Researcher: The target is the VHS1022 protein: MFNVQIINARNLAKKGANLVSTAQINNANRETLESVVKLADRAQELYAIVKESEGGEIPANIKSFIRNADNLRKDYSARAIDPAYSRPERATFETLGNDLSVIVRLAAEIK

The starting antibody Fv is: VH: EVQLVESGGGLVKPGGSLKLSCAASGFYFDLFAMSWVRQSPEKRLEWVAEVNKSGSEKYYPDTLTGRFTISRDNAKNTLYLEMTSLRSEDTAMYYCASFQGALDYWGQGTLVTVSA VL: DIVMTQSPSSLAVSVGEKVTMSCRSSQSLRSRETFDNSLAWFQQKPGQSPKMLIYWGDSRASGVPDRFTGSGSGTDFTLTISSVQAEDLAVYYCKQENYPQTFGGGTKLEIK

A model of the two together, with the target as the first chain:
């Protein structure tokens, strides 16, 4: 039980780090980069809480994290098909949206 | 294209001072922590300093505390390292670096030589 | 300070061979609550700056080929190259990220 929660929280933080790298490599704009960096920082904070409690504490902010991640996922999924964005921009949003889907599912495993 | 370009290295006598600069471009500088890492002529790598994205938190090894000061100017996208009371063992290539989760960026380095 | 010891100091292998190199810390890098995540591996090719290969002990940095694998925990860590390529000629360094951060002395990989 406790080891599984620590592993899940660690994997969430890794996915957050990868999200930032993906955004940077794909030259995401400042607004997008700020959003993914903030989410990654929150994933690190969740991991710290779970580590300190030895997996026995469900972080109080996990529901807020899931909501924020899912809102970003919905936003980027919408932008990925929005003709107001260039083809490279739409491809970036699609990739980030797909990554956020994994993050939302992984965060939901932390209960 | 991300670029980190160090400058300000050179030859200095023991007891002297230098201020290094690192000009950053191609990424949003104020979103990431920055570090200085040096490499001796013997190719040993040593972490020198780190500063958080706002510039409010600075970290050094005990052996360099009080002699070296890291700082940043987010308006100019520039990282600094002020070095005082320089000794021969401070002779090294000084790199600025940014560690951004699963990704890292390094400059090409600036050479500091401390010799009488 | 945590001392990082790498072995061997150098080795030479042929293209296609498997390489394993070791990094040992003088103190456990694992917190008492969790799995270790305070170790990185770096590659430095001749005339170049270092480049991160592995972070948090076992996680590949962006763009790093699958042949590079980080493993181990506590005090004993391993970098493995499953099938060495000519471009892998480099010195490999480990770094622990507790304060003060410290590097190992490096392992030089040569290609026969």
């Amino acid at each position: 039980m406790f080891n599984v929660q620590i592993i899940n929280a660690r994997n969430l933080a890794k996915k957050g780090a990868n999200l930032v790298s993906t955004a940077q490599i794909n030259n995401a704009n400042r607004e997008t980069l700020e959003s993914v960096v903030k989410l990654a920082d929150r994933a690190q904070e969740l991991y710290a809480i779970v580590k300190e409690s030895e997996g026995g504490e469900i972080p109080a902010n996990i529901k807020s994290f899931i909501r924020n991640a899912d809102n970003l996922r919905k936003d980027y999924s919408a932008r990925a098909i929005d003709p107001a964005y260039s083809r490279p921009e739409r491809a970036t949003f699609e990739t980030l949206g797909n990554d956020l889907s994994v993050i939302v599912r992984l965060a939901a495993e932390i209960k | 294209e991300v670029q980190l370009v160090e400058s300000g290295g050179g030859l200095v006598k023991p007891g002297g001072s230098l201020k290094l600069s690192c000009a950053a471009s191609g990424f949003y500088f104020d979103l990431f922590a920055m570090s200085w890492v040096r490499q001796s002529p013997e190719k040993r790598l040593e972490w020198v300093a780190e500063v958080n994205k706002s510039g409010s938190e600075k970290y050094y090894p005990d052996t360099l505390t009080g002699r070296f000061t890291i700082s940043r100017d987010n308006a100019k996208n520039t990282l600094y390292l002020e070095m005082t009371s320089l000794r021969s063992e401070d002779t090294a290539m000084y790199y600025c670096a940014s560690f951004q989760g699963a990704l890292d960026y390094w400059g090409q380095g600036t050479l500091v030589t401390v010799s009488a | 300070d945590i001392v990082m010891t790498q072995s061997p100091s150098s080795l030479a292998v042929s293209v296609g061979e498997k390489v394993t190199m070791s990094c040992r810390s003088s103190q456990s890098l694992r917190s008492r609550e969790t799995f270790d995540n305070s170790l990185a591996w770096f590659q430095q090719k001749p005339g170049q700056s270092p480049k991160m290969l592995i972070y948090w002990g076992d996680s590949r940095a962006s763009g790093v080929p699958d042949r590079f694998t980080g493993s181990g925990s506590g005090t004993d860590f391993t970098l493995t190259i499953s099938s060495v390529q000519a471009e892998d000629l480099a010195v490999y360094y480990c770094k622990q990220e507790n304060y003060p951060q410290t590097f190992g002395g490096g392992t030089k990989l040569e290609i026969k």

Modeller: All structures and binding effects discussed here are computed predictions, not measurements.

Researcher: Numbering each chain sequentially, what does light-chain D36G do?

Modeller: Asp36 only grazes target Arg10. The mutation is predicted to impair binding severely, leaving no reliable pose. So faint a contact does not explain the loss.

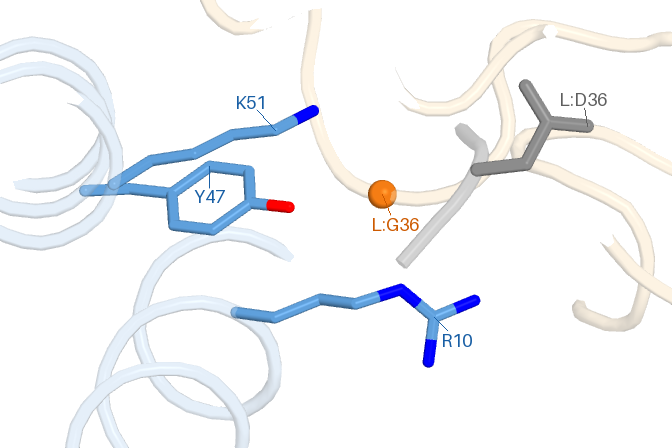
Light-chain D36G, with the old side chain gray, the new residue orange, and target Arg10, Tyr47 and Lys51 blue. In every panel, a dashed line is a polar contact in that particular model; the discussion ignores those that don't recur across predictions.

Researcher: What about heavy-chain D30N/light-chain S31F?

Modeller: Asp30 forms a salt bridge with target Arg30, and Ser31 brushes target Lys51. This pair is expected to reduce affinity, and the complex becomes uncertain. Either the lost charge or the bulky new ring could be responsible.

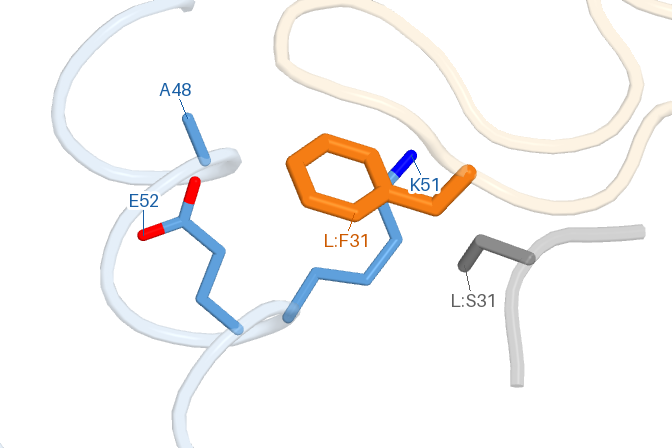
Light-chain S31F with target Ala48, Lys51 and Glu52.

Researcher: And light-chain F35P/D58S?

Modeller: Phe35 lightly touches target Tyr47, while Asp58 forms salt bridges with target Arg10 and Lys14. The design is predicted to impair binding greatly and has no dependable pose. Serine cannot balance those two positive charges, a plausible cause, though its effect is not separated from proline's.

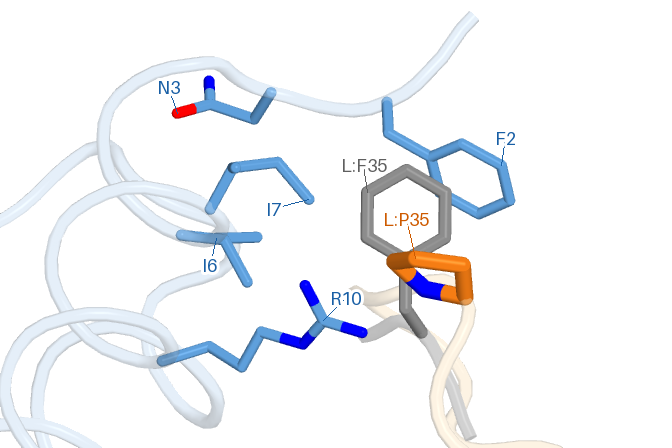
Light-chain F35P with target Phe2, Ile6 and Arg10.

Researcher: How does heavy-chain L103P fare?

Modeller: Leu103, in CDR-H3, rests against target Ser21, Gln24 and Ile25. Proline here is expected to reduce affinity sharply. No clear pose emerges, perhaps because proline both shortens the hydrophobic reach and constrains the loop.

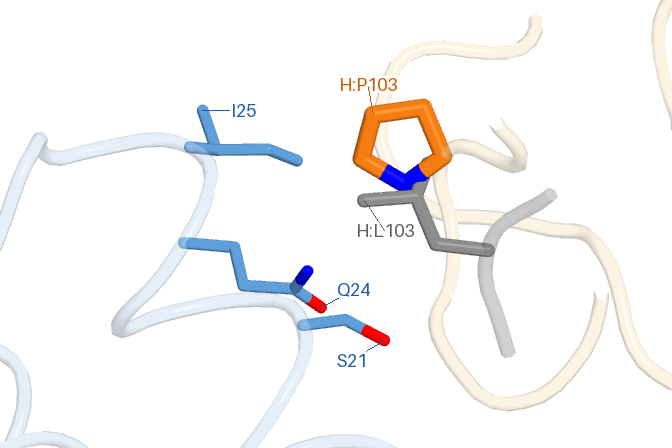
Heavy-chain L103P with target Ser21, Gln24 and Ile25.

Researcher: What comes of heavy-chain Y28D/light-chain D58G?

Modeller: Tyr28 lies against target Asn29, Arg30 and Leu33 and hydrogen-bonds to the Arg30 backbone; Asp58 pairs with target Arg10 and Lys14. Together the mutations are predicted to impair binding badly, with no trustworthy placement. Losing aromatic packing, charge pairing or both could account for that.

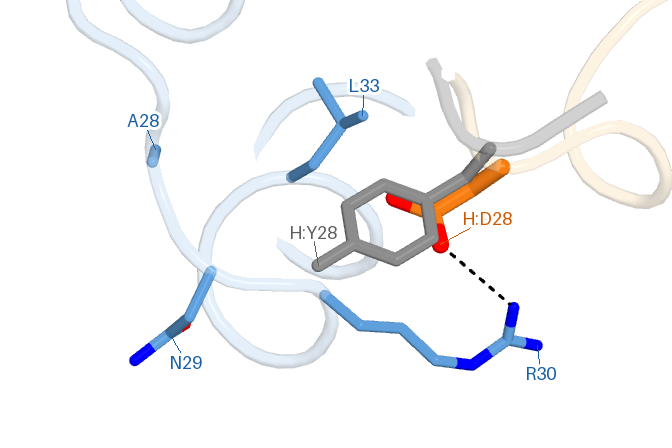
Heavy-chain Y28D with target Asn29, Arg30 and Leu33.

Researcher: What about light-chain N37T?

Modeller: Asn37, in CDR-L1, has no stable target contact. Predicted binding is essentially unchanged. Threonine makes no lasting contact either, which probably explains the tolerance, and the parent sequence stays.

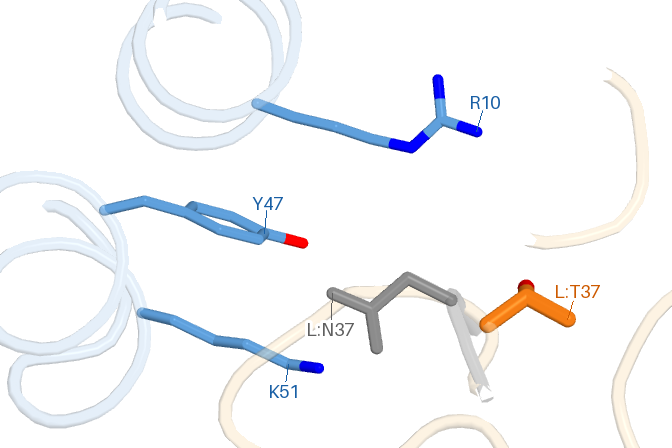
Light-chain N37T with target Arg10, Tyr47 and Lys51.

Researcher: And heavy-chain L31Y/K53V?

Modeller: Leu31 sits against target Leu33 and Glu34, and Lys53 forms a salt bridge with target Asp41. The combination is expected to reduce affinity substantially, and its pose is unresolved. Tyrosine may crowd the helix, and valine cannot pair with an acid; either might matter.

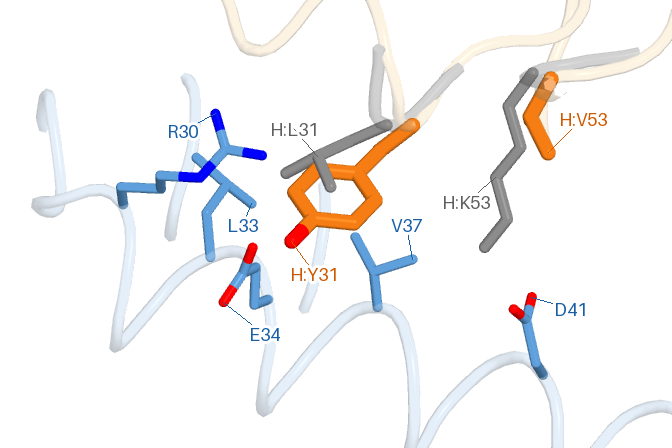
Heavy-chain L31Y/K53V laid onto the parent's pose, with target Leu33, Glu34 and Asp41.

Researcher: What does light-chain S62I do?

Modeller: Ser62, in CDR-L2, skims target Ser21 and Ile25. Affinity is expected to stay about level. Isoleucine packs against target Ile25, and heavy-chain Gln100 gains a backbone hydrogen bond with target Ser21. However, heavy-chain Phe32 loses target Val37 and heavy-chain Leu103 loses target Gln24, so the changes may cancel. The mutation is not kept.

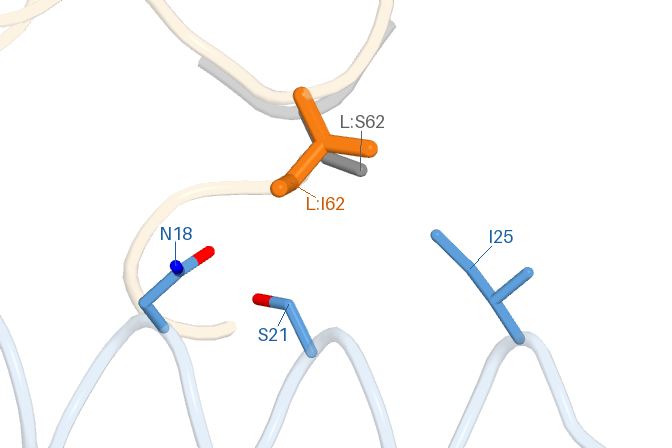
Light-chain S62I with target Asn18, Ser21 and Ile25.

Researcher: How about light-chain F35M/D58Y?

Modeller: Phe35 grazes target Tyr47, and Asp58 bridges target Arg10 and Lys14. This design is predicted to impair binding severely and yields no reliable complex. Three designs replacing Asp58 now share that result, suggesting its charge matters, although each carries a second mutation.

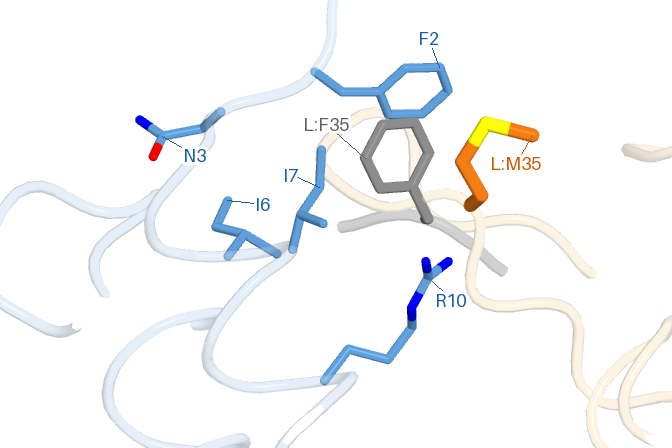
Light-chain F35M with target Phe2, Ile6 and Arg10.

Researcher: And light-chain E33D?

Modeller: Glu33 makes marginal contact with target Glu52 and Glu54. Little change in binding is predicted. The shorter aspartate holds no steady contact and preserves the charge, so probably little is at stake. The parent sequence is still the starting one.

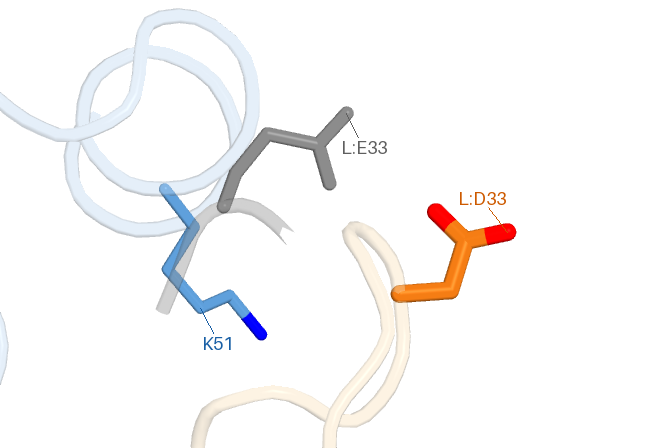
Light-chain E33D near target Lys51, with the parent laid onto the new pose.

Researcher: What happens with light-chain R30E?

Modeller: This CDR-L1 arginine has no persistent target contact. Reversing its charge is expected to enhance affinity. Glutamate makes no steady contact either, but light-chain Arg32 gains packing and a salt bridge with target Glu54, so the benefit may come indirectly through loop positioning. This design becomes the parent sequence.

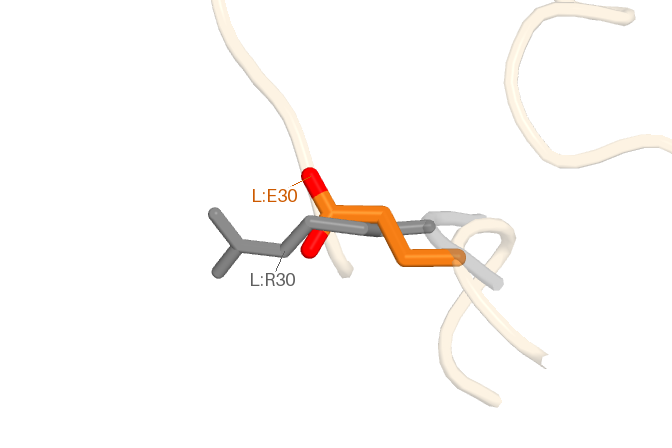
Light-chain R30E, with no target residue close enough to draw.

Researcher: What about heavy-chain G101F/light-chain D36G?

Modeller: Gly101, in CDR-H3, just reaches target Ala17, while Asp36 in this parent forms a salt bridge with target Lys51. The pair is predicted to improve binding, and both mutations carry forward. Phe101 packs against target Ala17, Val20, Val37 and Ala40. Gly36 only brushes target Tyr47 and Lys51, but light-chain Thr34 gains a backbone hydrogen bond with that lysine. Covering a hydrophobic patch with the ring is a plausible explanation, since D36G alone fares poorly, but that result comes from a different parent.

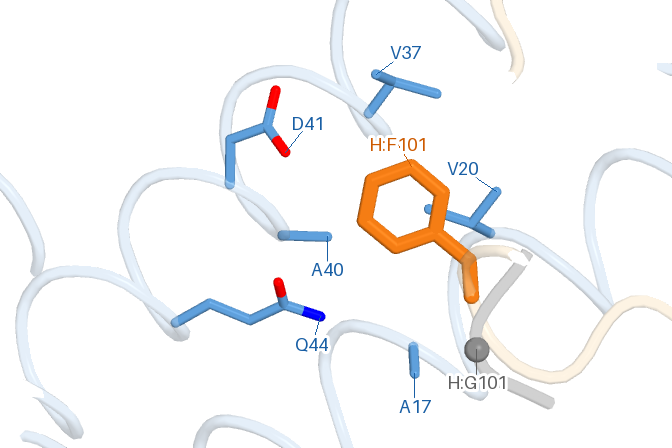
Heavy-chain G101F with target Ala17, Val20, Val37 and Ala40.

Researcher: And heavy-chain F32I/light-chain R32K?

Modeller: The phenylalanine contacts target Val20 and Val37; the arginine packs and pairs with target Glu54. These mutations are expected to reduce affinity. Lysine preserves the Glu54 interactions, and heavy-chain Gly26 gains a backbone hydrogen bond with target Gln24, but isoleucine has no stable contact. The missing aromatic packing seems the likelier cause.

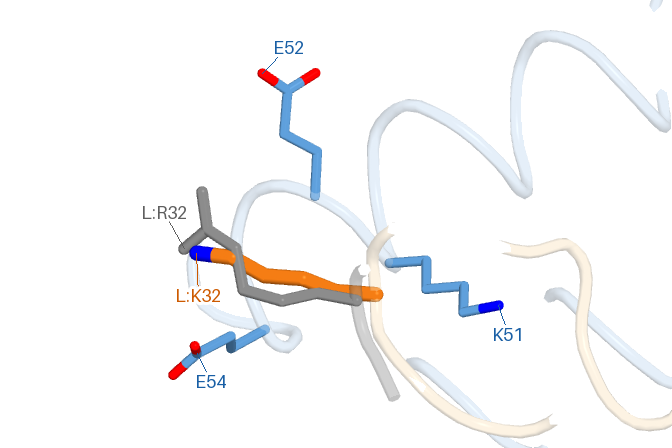
Light-chain R32K with target Lys51, Glu52 and Glu54.

Researcher: How does heavy-chain Q100K fare?

Modeller: Gln100 makes only glancing contact with target Asp41. Predicted affinity hardly moves, so the parent sequence stands. Lysine does form a salt bridge with Asp41, but the cost of stripping water from the charges may offset it.

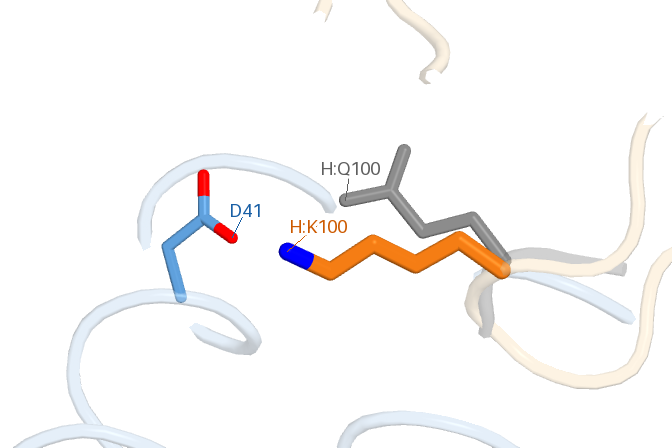
Heavy-chain Q100K with target Asp41.

Researcher: What of heavy-chain D104N/light-chain R32K?

Modeller: Asp104 lacks a steady target contact, and Arg32 packs and pairs with target Glu54. Binding is predicted to remain much the same, and neither mutation is kept. Asn104 also stays unengaged, while lysine maintains the Glu54 interactions. That apparent tolerance further implicates heavy-chain F32I in the earlier loss.

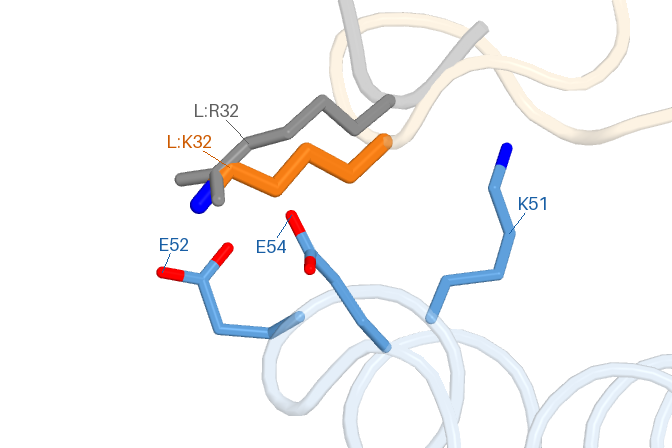
Light-chain R32K beside target Lys51, Glu52 and Glu54.

Researcher: And heavy-chain Y28H?

Modeller: Tyr28 covers target Asn29, Arg30 and Leu33, with a hydrogen bond to the Arg30 backbone. Histidine is predicted to impair binding. It still packs against Arg30 and Leu33 but loses Asn29 and the hydrogen bond, probably through its shorter reach. Elsewhere, light-chain Gly36 gains a backbone hydrogen bond with target Tyr47, and light-chain Trp56 stops packing against target Arg10.

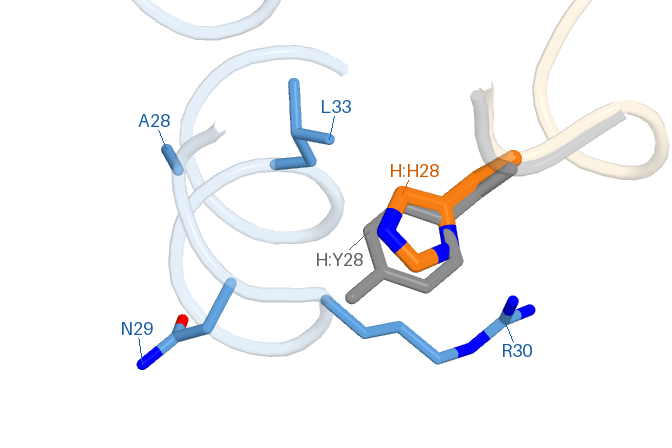
Heavy-chain Y28H with target Asn29, Arg30 and Leu33.

Researcher: What does light-chain E33R/F35P do?

Modeller: In this parent, Glu33 has no steady contact and Phe35 grazes target Lys51. The design is expected to enhance affinity and becomes the parent sequence. Arg33 brushes target Gln44, Tyr47 and Ala48. Pro35 nestles against target Arg10, Ala13, Gln44 and Tyr47, its backbone hydrogen-bonding to Arg10.

Heavy-chain Gly26 gains a backbone hydrogen bond with target Gln24, while heavy-chain Phe32 and light-chain Tyr55 add packing against target Leu33 and Ala17 respectively. Lost are heavy-chain Phe101's packing with target Val37, light-chain Trp56's with target Arg10, and light-chain Thr34's bond to target Lys51. Compact proline may seat the loop more snugly, though neither mutation is isolated. Its presence here also points toward D58S as the problem in light-chain F35P/D58S.

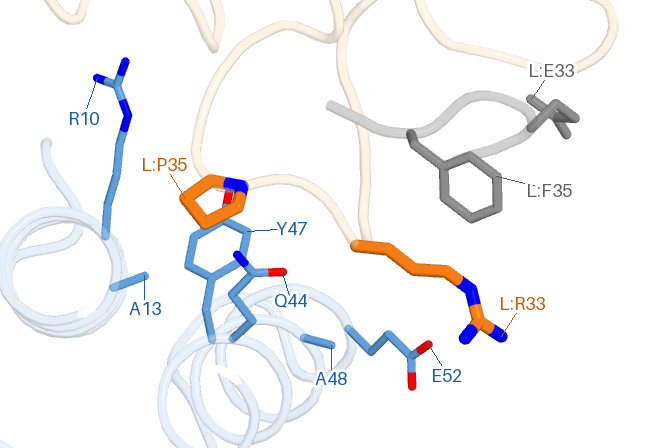
Light-chain E33R/F35P near target Arg10, Ala13, Gln44 and Tyr47, with the parent laid onto the new pose.

Researcher: Which design is best overall?

Modeller: The one combining heavy-chain G101F with light-chain R30E/E33R/F35P/D36G. It is predicted to improve binding greatly over the start, with a confidently modelled interface.

Its sequence is: VH: EVQLVESGGGLVKPGGSLKLSCAASGFYFDLFAMSWVRQSPEKRLEWVAEVNKSGSEKYYPDTLTGRFTISRDNAKNTLYLEMTSLRSEDTAMYYCASFQFALDYWGQGTLVTVSA VL: DIVMTQSPSSLAVSVGEKVTMSCRSSQSLESRRTPGNSLAWFQQKPGQSPKMLIYWGDSRASGVPDRFTGSGSGTDFTLTISSVQAEDLAVYYCKQENYPQTFGGGTKLEIK

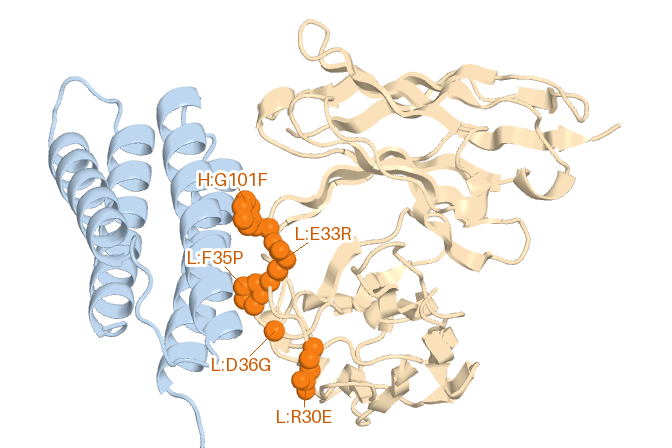
The final complex, with the target pale blue, the binder pale orange and side chains that differ from the start as orange spheres.

Researcher: So what does this target want from a binder?

Modeller: The predictions favor hydrophobic coverage of its helices. On the heavy chain, that means aromatic Phe101 against target Ala17, Val20 and Ala40, aromatic Phe32 against target Leu33 and Val37, and leucines at 31 and 103. Heavy-chain Tyr28 supplies both a ring and a hydrogen bond to the target Arg30 backbone. On the light chain, compact Pro35 and aromatic Trp56 pack around target Ala13 and Gln44, and both make backbone hydrogen bonds with target Arg10.

They also favor acids facing the target's basic residues: light-chain Asp58 for Arg10 and Lys14, and heavy-chain Asp30 for Arg30. They argue against removing those acids or shrinking heavy-chain Phe32, though that evidence comes from paired mutations. Single mutations warn against histidine at heavy-chain 28, proline at heavy-chain 103, and light-chain D36G on its own in the starting sequence. An extra contact, such as a salt bridge to target Asp41, does not by itself ensure better predicted binding.